# Shaping a nanobody against a carbon-nitrogen hydrolase

A tryptophan on a loop stands out among the largely aliphatic side chains of this site on a bacterial nitrilase-related carbon-nitrogen hydrolase. The binder was a nanobody, numbered here sequentially rather than by an antibody scheme. All structures and effects below were predicted by computer, and none was measured.

Target sequence: RFEREDWDIAPGHGLQVFDTALGKIGVIICYDAEFPLLARALVDAGAEILLAPSCTETLAGYTRVKVGAMARALENQCITVHAPTVGAADWCPAVDANTGAAAIYGPPDLGFPETGILAQTDLNQPGWAMADISLDAISRVRREGAVLNHAHWCEQEKRTTAPVTRINGA

Starting nanobody: EVQLVESGGGLVQTGGSLRLSCTASGSLSRFILMGWYRQVPGTQYELVAGILIVGLRLYEDSVKGRFTISRDNAKNTLYLQMNSLKPEDTGMYYCAGLSLSTGEFSWGQGTQVTVSS

The two are predicted to dock like this:
């Protein structure tokens, strides 16, 4: 039966990383993909691939999750897989209408397309967004990329925990 | 509760081809991740190829370009097409799938692939 309103997911309610031979895979369902700290927690636990299954009824809803998935791939130098419910979806039983395009995103850096889009389908077309990649592509880009977003993430803490200065006199 | 059954293994000469099949007792659409793993006696299991939902395919470097993973949802079957086989590809090949609804991996019983010189 249903463990969550949007998805028929395993009994845990916290963030989960699945330790697989494909590597560690995190899941950021729907709205969760729009929030960087949730995805980063999975990445800090070792995730290199983030699955973003979603059940969106409007173009705006689809677009928010798409933007989130692309941003998560950029900032964590990881692969994100946007899997909206287009057509029949055994893993998302509660959605009446579907809007979306399946897509695979990566960091626009070494070993990945300059657009950060490895593959995507046309909007509202059931089907496969096919991409082939080596298992070590993520570790390589995190180590040898033109930028080091993944490694430098923690450098934000000192700046984000300091008070924001308001400048008066405009 | 979904069972996976592999077939298609056998003895083949170097340079030959085999196609492995993994048939599920239920719909493959419940699996967000499926993969083929192999074990050479005395070694750890290693991922050979994986396929995630929407079609992301991941390959071990030594097989990329020679092996192709695919799935046919209508037949509830995952495939591994193995071309240009080498003796190093010898091993027991297992099919596995991860269901988000249960959080559990399902594993098959394996099919033997032997590549002779």
């Amino acid at each position: 039966r249903f463990e969550r309103e949007d998805w028929d997911i395993a009994p845990g309610h916290g963030l989960q990383v699945f330790d697989t031979a494909l590597g560690k895979i995190g899941v950021i369902i729907c709205y969760d993909a729009e929030f960087p700290l949730l995805a980063r927690a999975l990445v800090d636990a070792g995730a290199e691939i983030l699955l973003a299954p979603s059940c969106t009824e409007t173009l705006a809803g689809y677009t928010r999750v798409k933007v989130g998935a692309m941003a998560r791939a950029l900032e964590n130098q990881c692969i994100t897989v946007h899997a909206p419910t287009v057509g029949a979806a055994d893993w998302c039983p509660a959605v009446d209408a579907n809007t979306g395009a399946a897509a695979i995103y990566g960091p626009p850096d070494l070993g990945f397309p300059e657009t950060g889009i490895l593959a995507q389908t046309d909007l509202n077309q059931p089907g496969w967004a096919m991409a082939d990649i080596s298992l070590d592509a993520i570790s390589r880009v995190r180590r040898e990329g033109a930028v080091l977003n993944h490694a430098h993430w923690c450098e934000q803490e000192k700046r984000t925990t300091a008070p924001v200065t308001r400048i008066n006199g405009a | 509760e979904v069972q996976l059954v592999e077939s298609g293994g056998g003895l083949v000469q170097t340079g030959g081809s085999l196609r492995l099949s993994c048939t599920a007792s239920g719909s493959l659409s419940r699996f967000i991740l499926m993969g083929w793993y192999r074990q050479v006696p005395g070694t750890q299991y290693e991922l050979v190829a994986g396929i995630l939902i929407v079609g992301l395919r991941l390959y071990e470097d030594s097989v990329k370009g020679r092996f192709t993973i695919s799935r046919d949802n209508a037949k509830n079957t995952l495939y591994l097409q193995m071309n240009s086989l080498k003796p190093e590809d010898t091993g027991m090949y297992y099919c596995a799938g991860l269901s988000l609804s249960t959080g559990e991996f399902s594993w098959g019983q394996g099919t033997q692939v032997t590549v002779s010189s």

The nanobody's CDR2 paired backbone to backbone with target residues A129 to L135, just beyond that tryptophan, W128. Each mutant was compared with the best design so far, at first this starting sequence.

## CDR2 and the neighbouring loops

The first mutant combined L52V and V54G. Binder L52 had touched target L22, I49 and L51, while V54 lay against target V81, A83, A102 and I104 and made a backbone hydrogen bond to A129. Predicted binding was improved, and both substitutions were kept. V52 retained target L51 and G54 only grazed the surface, but binder I53 reached target W128, and L56 reached target I49 and I79. Smaller residues may have let their neighbours settle in.

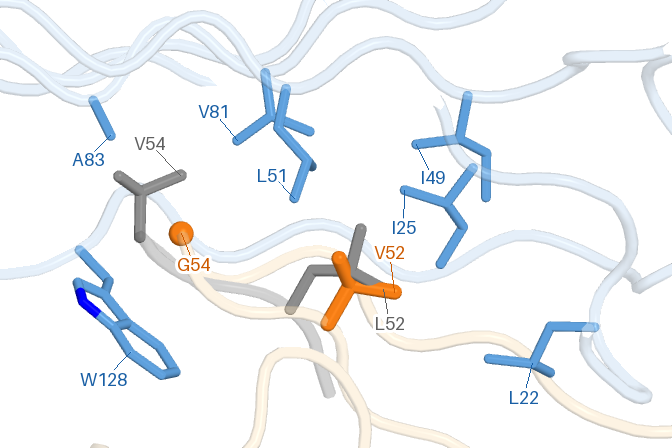
V54G and L52V near target L22, L51 and V81, with old side chains gray, new ones orange and target residues blue. Dashes in these pictures mark polar contacts in a single prediction; the discussion ignores those that don't recur across predictions.

Next came S27F, I32Y, I51L and L100V. Binder S27 had no stable contact, I32 touched target F18 and L51, I51 touched target W128, and L100 touched target W7 and F18. Predicted binding was essentially unchanged, and the mutant was set aside. Y32 and V100 both lost target F18, suggesting that those contacts mattered little.

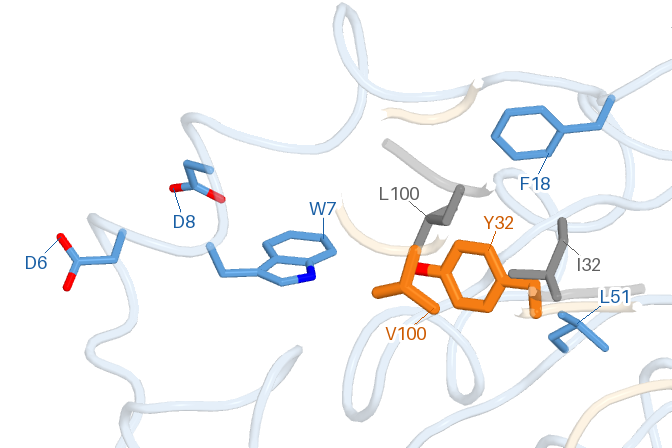
I32Y and L100V near target W7, F18 and L51.

L100D alone replaced the CDR3 leucine resting on target W7 and F18 with a charged residue. This was expected to help, and it was carried forward. Aspartate made no lasting contact, so the contacts did not explain the gain.

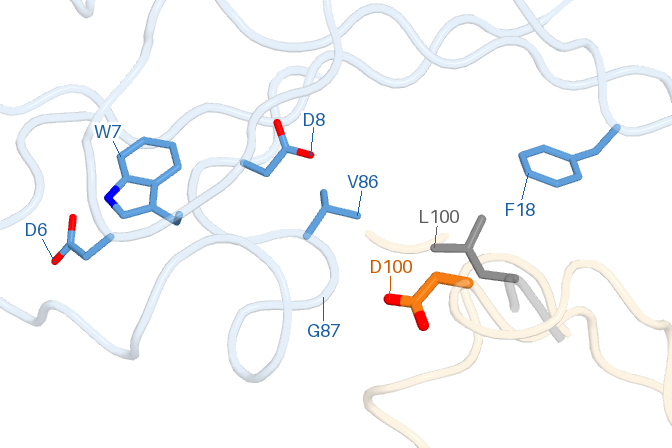
L100D near target W7, D8 and F18.

I53Y put a ring in place of the isoleucine touching target L51, V86 and W128. Predicted binding stayed about level, so isoleucine remained. Tyrosine kept only W128, while binder K64 gained target S134, apparently an even trade.

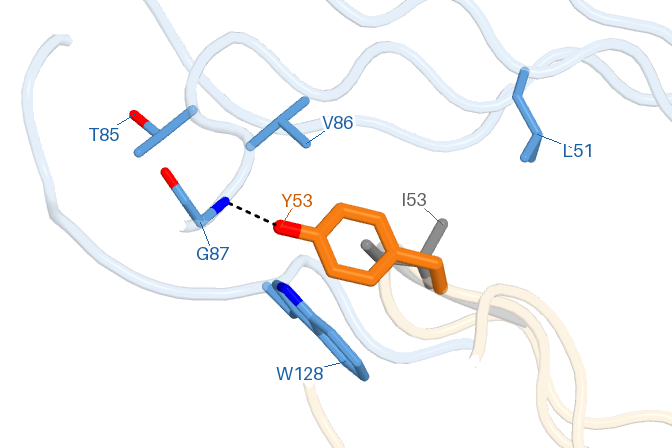
I53Y near target L51, V86 and W128.

V52L and G54V restored the original residues where valine and glycine had been skimming the target around L51, V81 and W128. Predicted binding was sharply reduced, and the pair was dropped. V54 recovered its packing and hydrogen bond, but binder I51 and I53 both lost target W128. Bulk here probably displaced the rest of the loop, although neither position was tested alone.

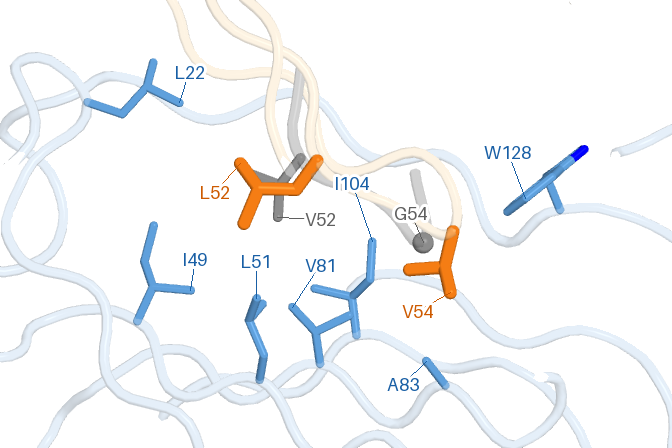
G54V and V52L near target L51, V81 and W128.

G50M enlarged a binder glycine that brushed target L22. Predicted binding hardly moved, and glycine stayed. Methionine packed against L22 and other contacts formed, but binder I51 lost target W128, perhaps cancelling any benefit.

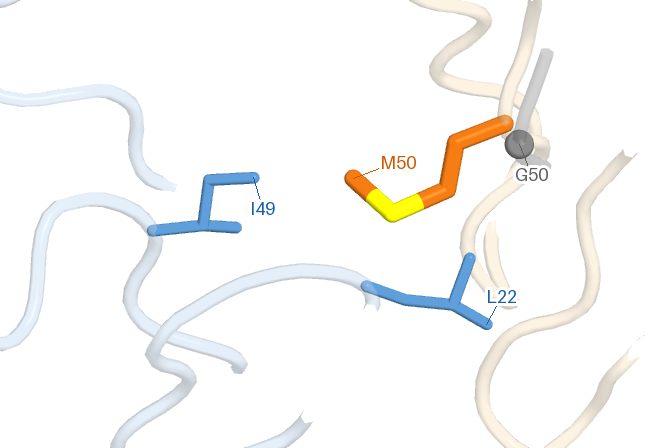
G50M near target L22 and I49.

## The strand edge and the hydrophobic patch

R30K, I32F, I51L and R57T were made together. Binder R30 had formed a salt bridge with target D90, I32 touched target F18 and L51, and I51 touched target W128. Binder R57 lay on target M130, paired with the backbone of A131 and I133, and formed a salt bridge with D132. The set was expected to hurt greatly and was discarded. No reliable complex emerged. Threonine cannot form the salt bridge, a plausible but unisolated cause.

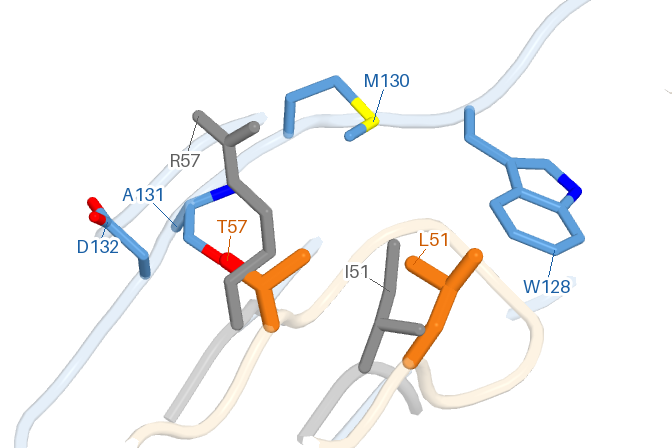
R57T and I51L near target W128, M130 and D132.

L56W enlarged the binder leucine lying against target I49, I79 and I104. Predicted binding fell steeply, so leucine stayed. The mutant could not be placed with confidence, probably because a rigid indole did not fit among these isoleucines.

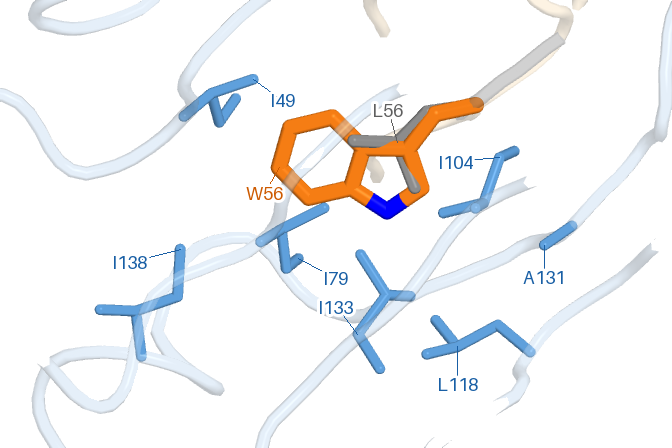
L56W laid onto the earlier design's pose, near target I49, I79 and I104.

Another mutant carried L33Y, Y59I and S101T. Binder L33 had touched target T20, L22 and I25, and S101 had no steady partner. Binder Y59 packed against target D132 and hydrogen-bonded to the backbone of I133 and L135. Predicted binding was reduced, and none was kept. Y33 lost target L22, while I59 kept the backbone bonds but lost target D132. Either loss could have contributed.

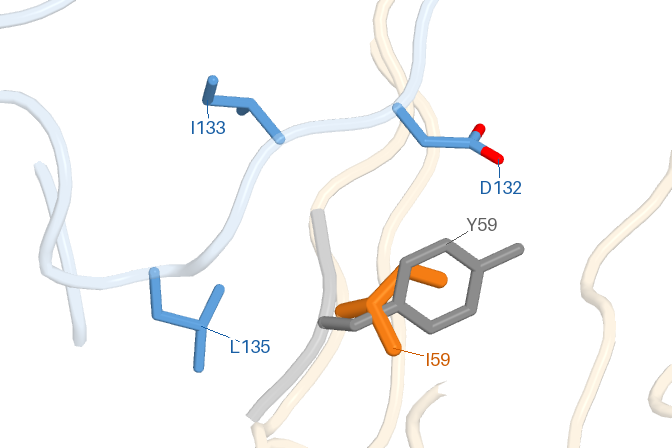
Y59I near target D132, I133 and L135.

G50Q, V52I, G55N and R57Y followed. Binder G50 and V52 had only light contacts, G55 bonded to the backbone of target A131, and R57 supplied backbone pairing and the salt bridge to target D132. Predicted binding was much reduced, and the set was rejected. There was no dependable pose. Crowding at the strand edge or loss of the charge pair might have been responsible.

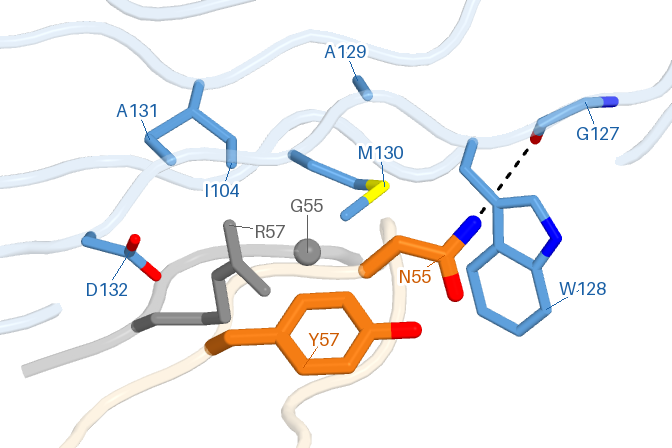
R57Y and G55N near target M130, A131 and D132.

Y59N shortened the binder side chain lying on target D132. It was expected to hurt badly and was not retained. The backbone bonds to target I133 and L135 survived, and binder D100 gained one to the backbone of target D8, but the packing on D132 vanished. As with isoleucine, this suggested that the tyrosine ring supplied something backbone pairing could not.

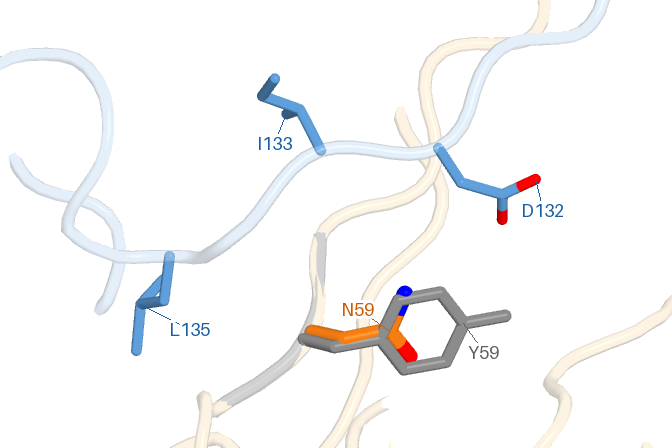
Y59N near target D132, I133 and L135.

L56S and L98I altered the binder leucines touching, respectively, the target's isoleucine cluster and its F18. Predicted binding was greatly reduced, and both leucines stayed. No convincing pose was found. A small polar serine would have left the cluster poorly covered, though L98I could have shared the blame.

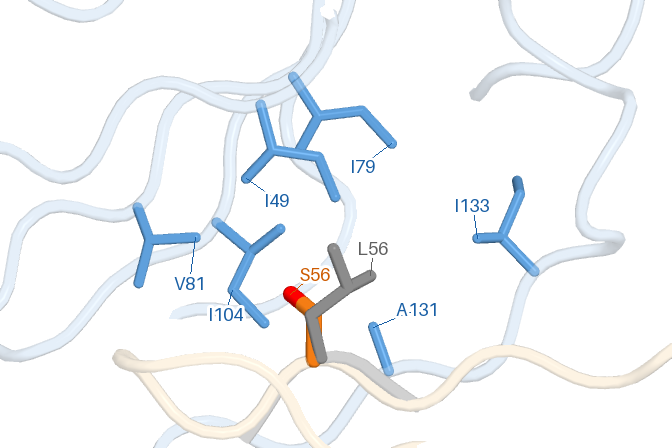
L56S laid onto the earlier design's pose, near target I49, I79 and I104.

## Around target W128 and the adjoining strands

I53Y returned alongside L58Y, G97N and D100F. Binder I53 had touched target L51, V86 and W128, and L58 touched target I133 and L135, while G97 and D100 had no stable contacts. Together they were expected to help, and this became the best design so far. The pose shifted: Y53 met target W7, A83 and W128, Y58 added target L22, and F100 reached target W7 and V27. N97 remained free, and binder F31 gained target W128. Since I53Y alone had been neutral, the gain probably needed the other substitutions.

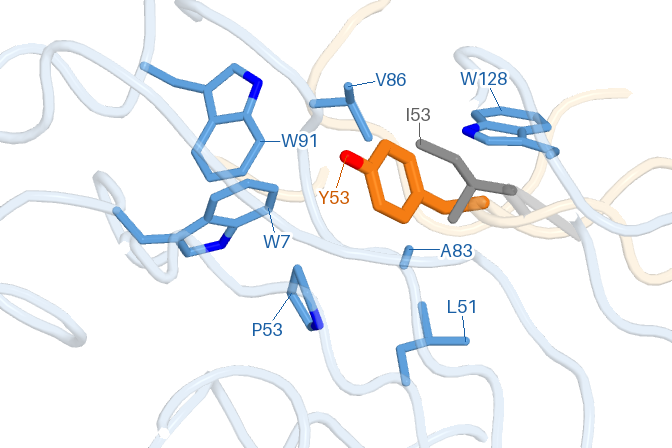
I53Y near target W7, A83 and W128.

F31I, G55I and L56A came next. Binder F31 had rested on target W128, G55 paired with target A131, and L56 touched target I49, I79, I104, A131 and I133. Predicted binding dropped heavily, and the mutant was abandoned. It had no trustworthy pose. Isoleucine may have crowded the backbone pairing while alanine left the patch underfilled.

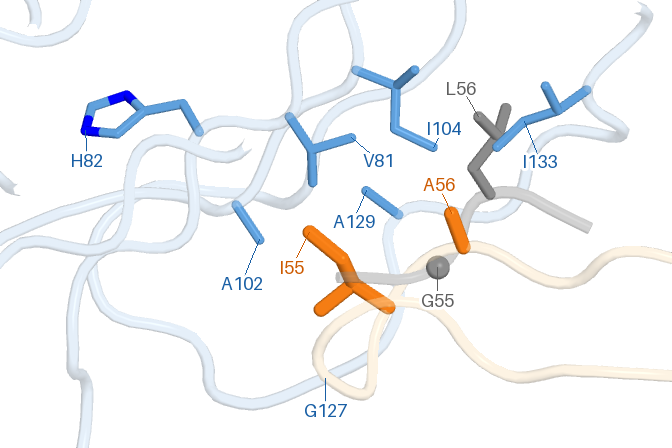
G55I and L56A near target V81, I104 and I133.

G54F, L56W, F100A and F105Y were then combined. Binder G54 had grazed the target around V81 and W128, L56 filled the isoleucine cluster, F100 touched target W7 and V27, and F105 had no steady contact. The combination was expected to hurt severely and was dropped. No reliable complex formed in the prediction, as with L56W alone, so the others could not be judged.

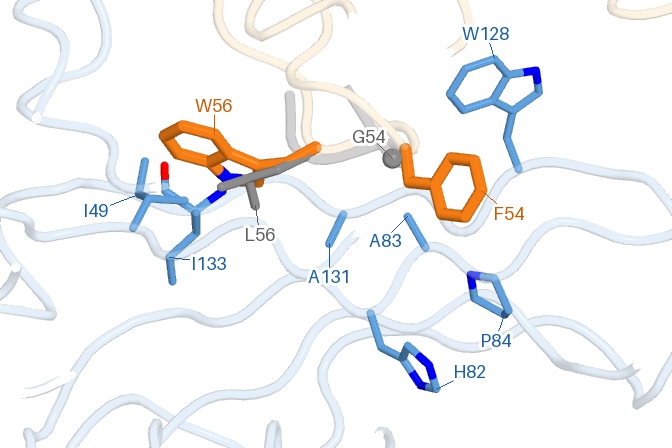
L56W and G54F near target I49, A83 and W128.

L33R, G54E, G55R and S101R introduced charges. Binder L33 had touched target L22, G54 skimmed the target near V81, G55 paired with target A131, and S101 brushed target I9 and A10. Predicted binding was far weaker, and none was adopted. The pose was uncertain. Long charged side chains probably suited this close, largely nonpolar surface poorly.

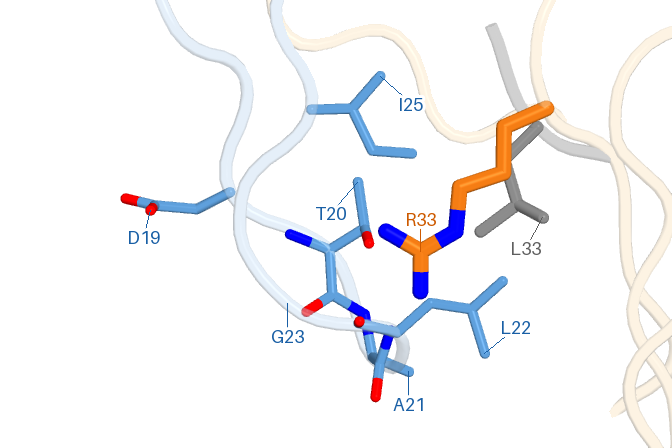
L33R laid onto the earlier design's pose, near target T20, L22 and I25.

R30E, I32Q and Y53W replaced binder residues touching, in turn, target W7 and W91, target F18 and I25, and target W7, A83 and W128. Predicted binding was improved, and all were kept. E30 and Q32 made no stable contacts, whereas W53 spread across target L51, A52, P53, V81, A83 and W128. Binder F31 moved onto target V27, L51 and P53. The broad indole plausibly covered this surface better, though it was not tested alone.

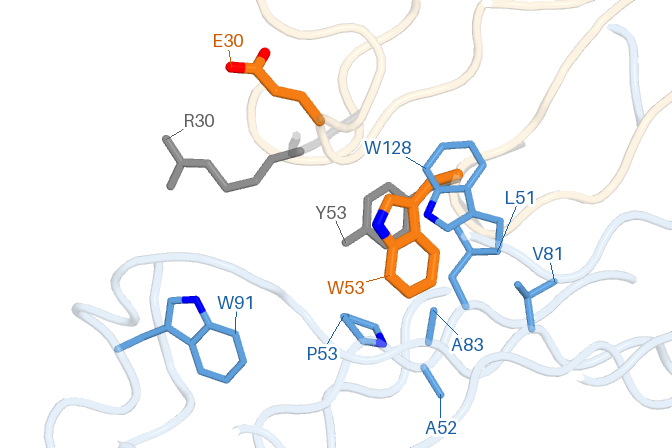
Y53W and R30E near target L51, V81, W91 and W128.

## The interface as a whole

That last mutant was the best overall, with a confidently modelled interface and predicted binding much improved over the start. It carried R30E, I32Q, L52V, I53W, V54G, L58Y, G97N and L100F.

Final nanobody: EVQLVESGGGLVQTGGSLRLSCTASGSLSEFQLMGWYRQVPGTQYELVAGIVWGGLRYYEDSVKGRFTISRDNAKNTLYLQMNSLKPEDTGMYYCANLSFSTGEFSWGQGTQVTVSS

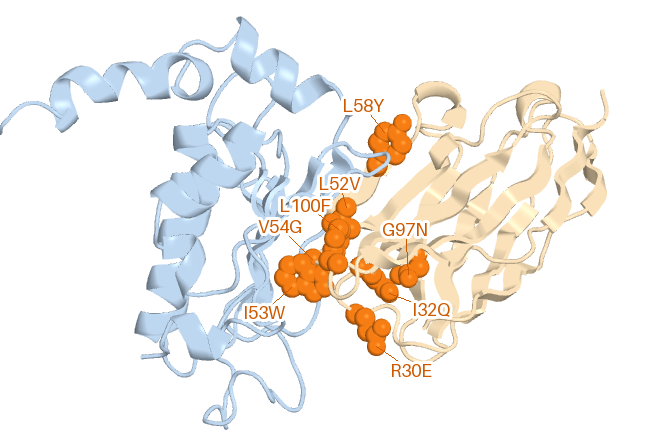
The final complex, with the target pale blue, the binder pale orange and side chains that differ from the start as orange spheres.

The predictions favor a CDR2 that pairs with the target's strand edge at A131 and I133 while covering the hydrophobic surface beside it. On the binder, they favor leucine at 56 against target I49, I104 and I133, arginine at 57 for the salt bridge to target D132, and tyrosine at 59 against that same aspartate. Valine at 52 with glycine at 54 appears to let the loop settle. With support only from combined substitutions, they also favor glycine at binder position 55, tryptophan at 53 between target L51 and W128, and aromatic rings at 31, 58 and 100.

They disfavor much larger or smaller residues at binder position 56, loss of the ring at 59, and bulk or charge at 54 and 55. Extra contacts at a single position are not expected to help if they pull its neighbours off the target.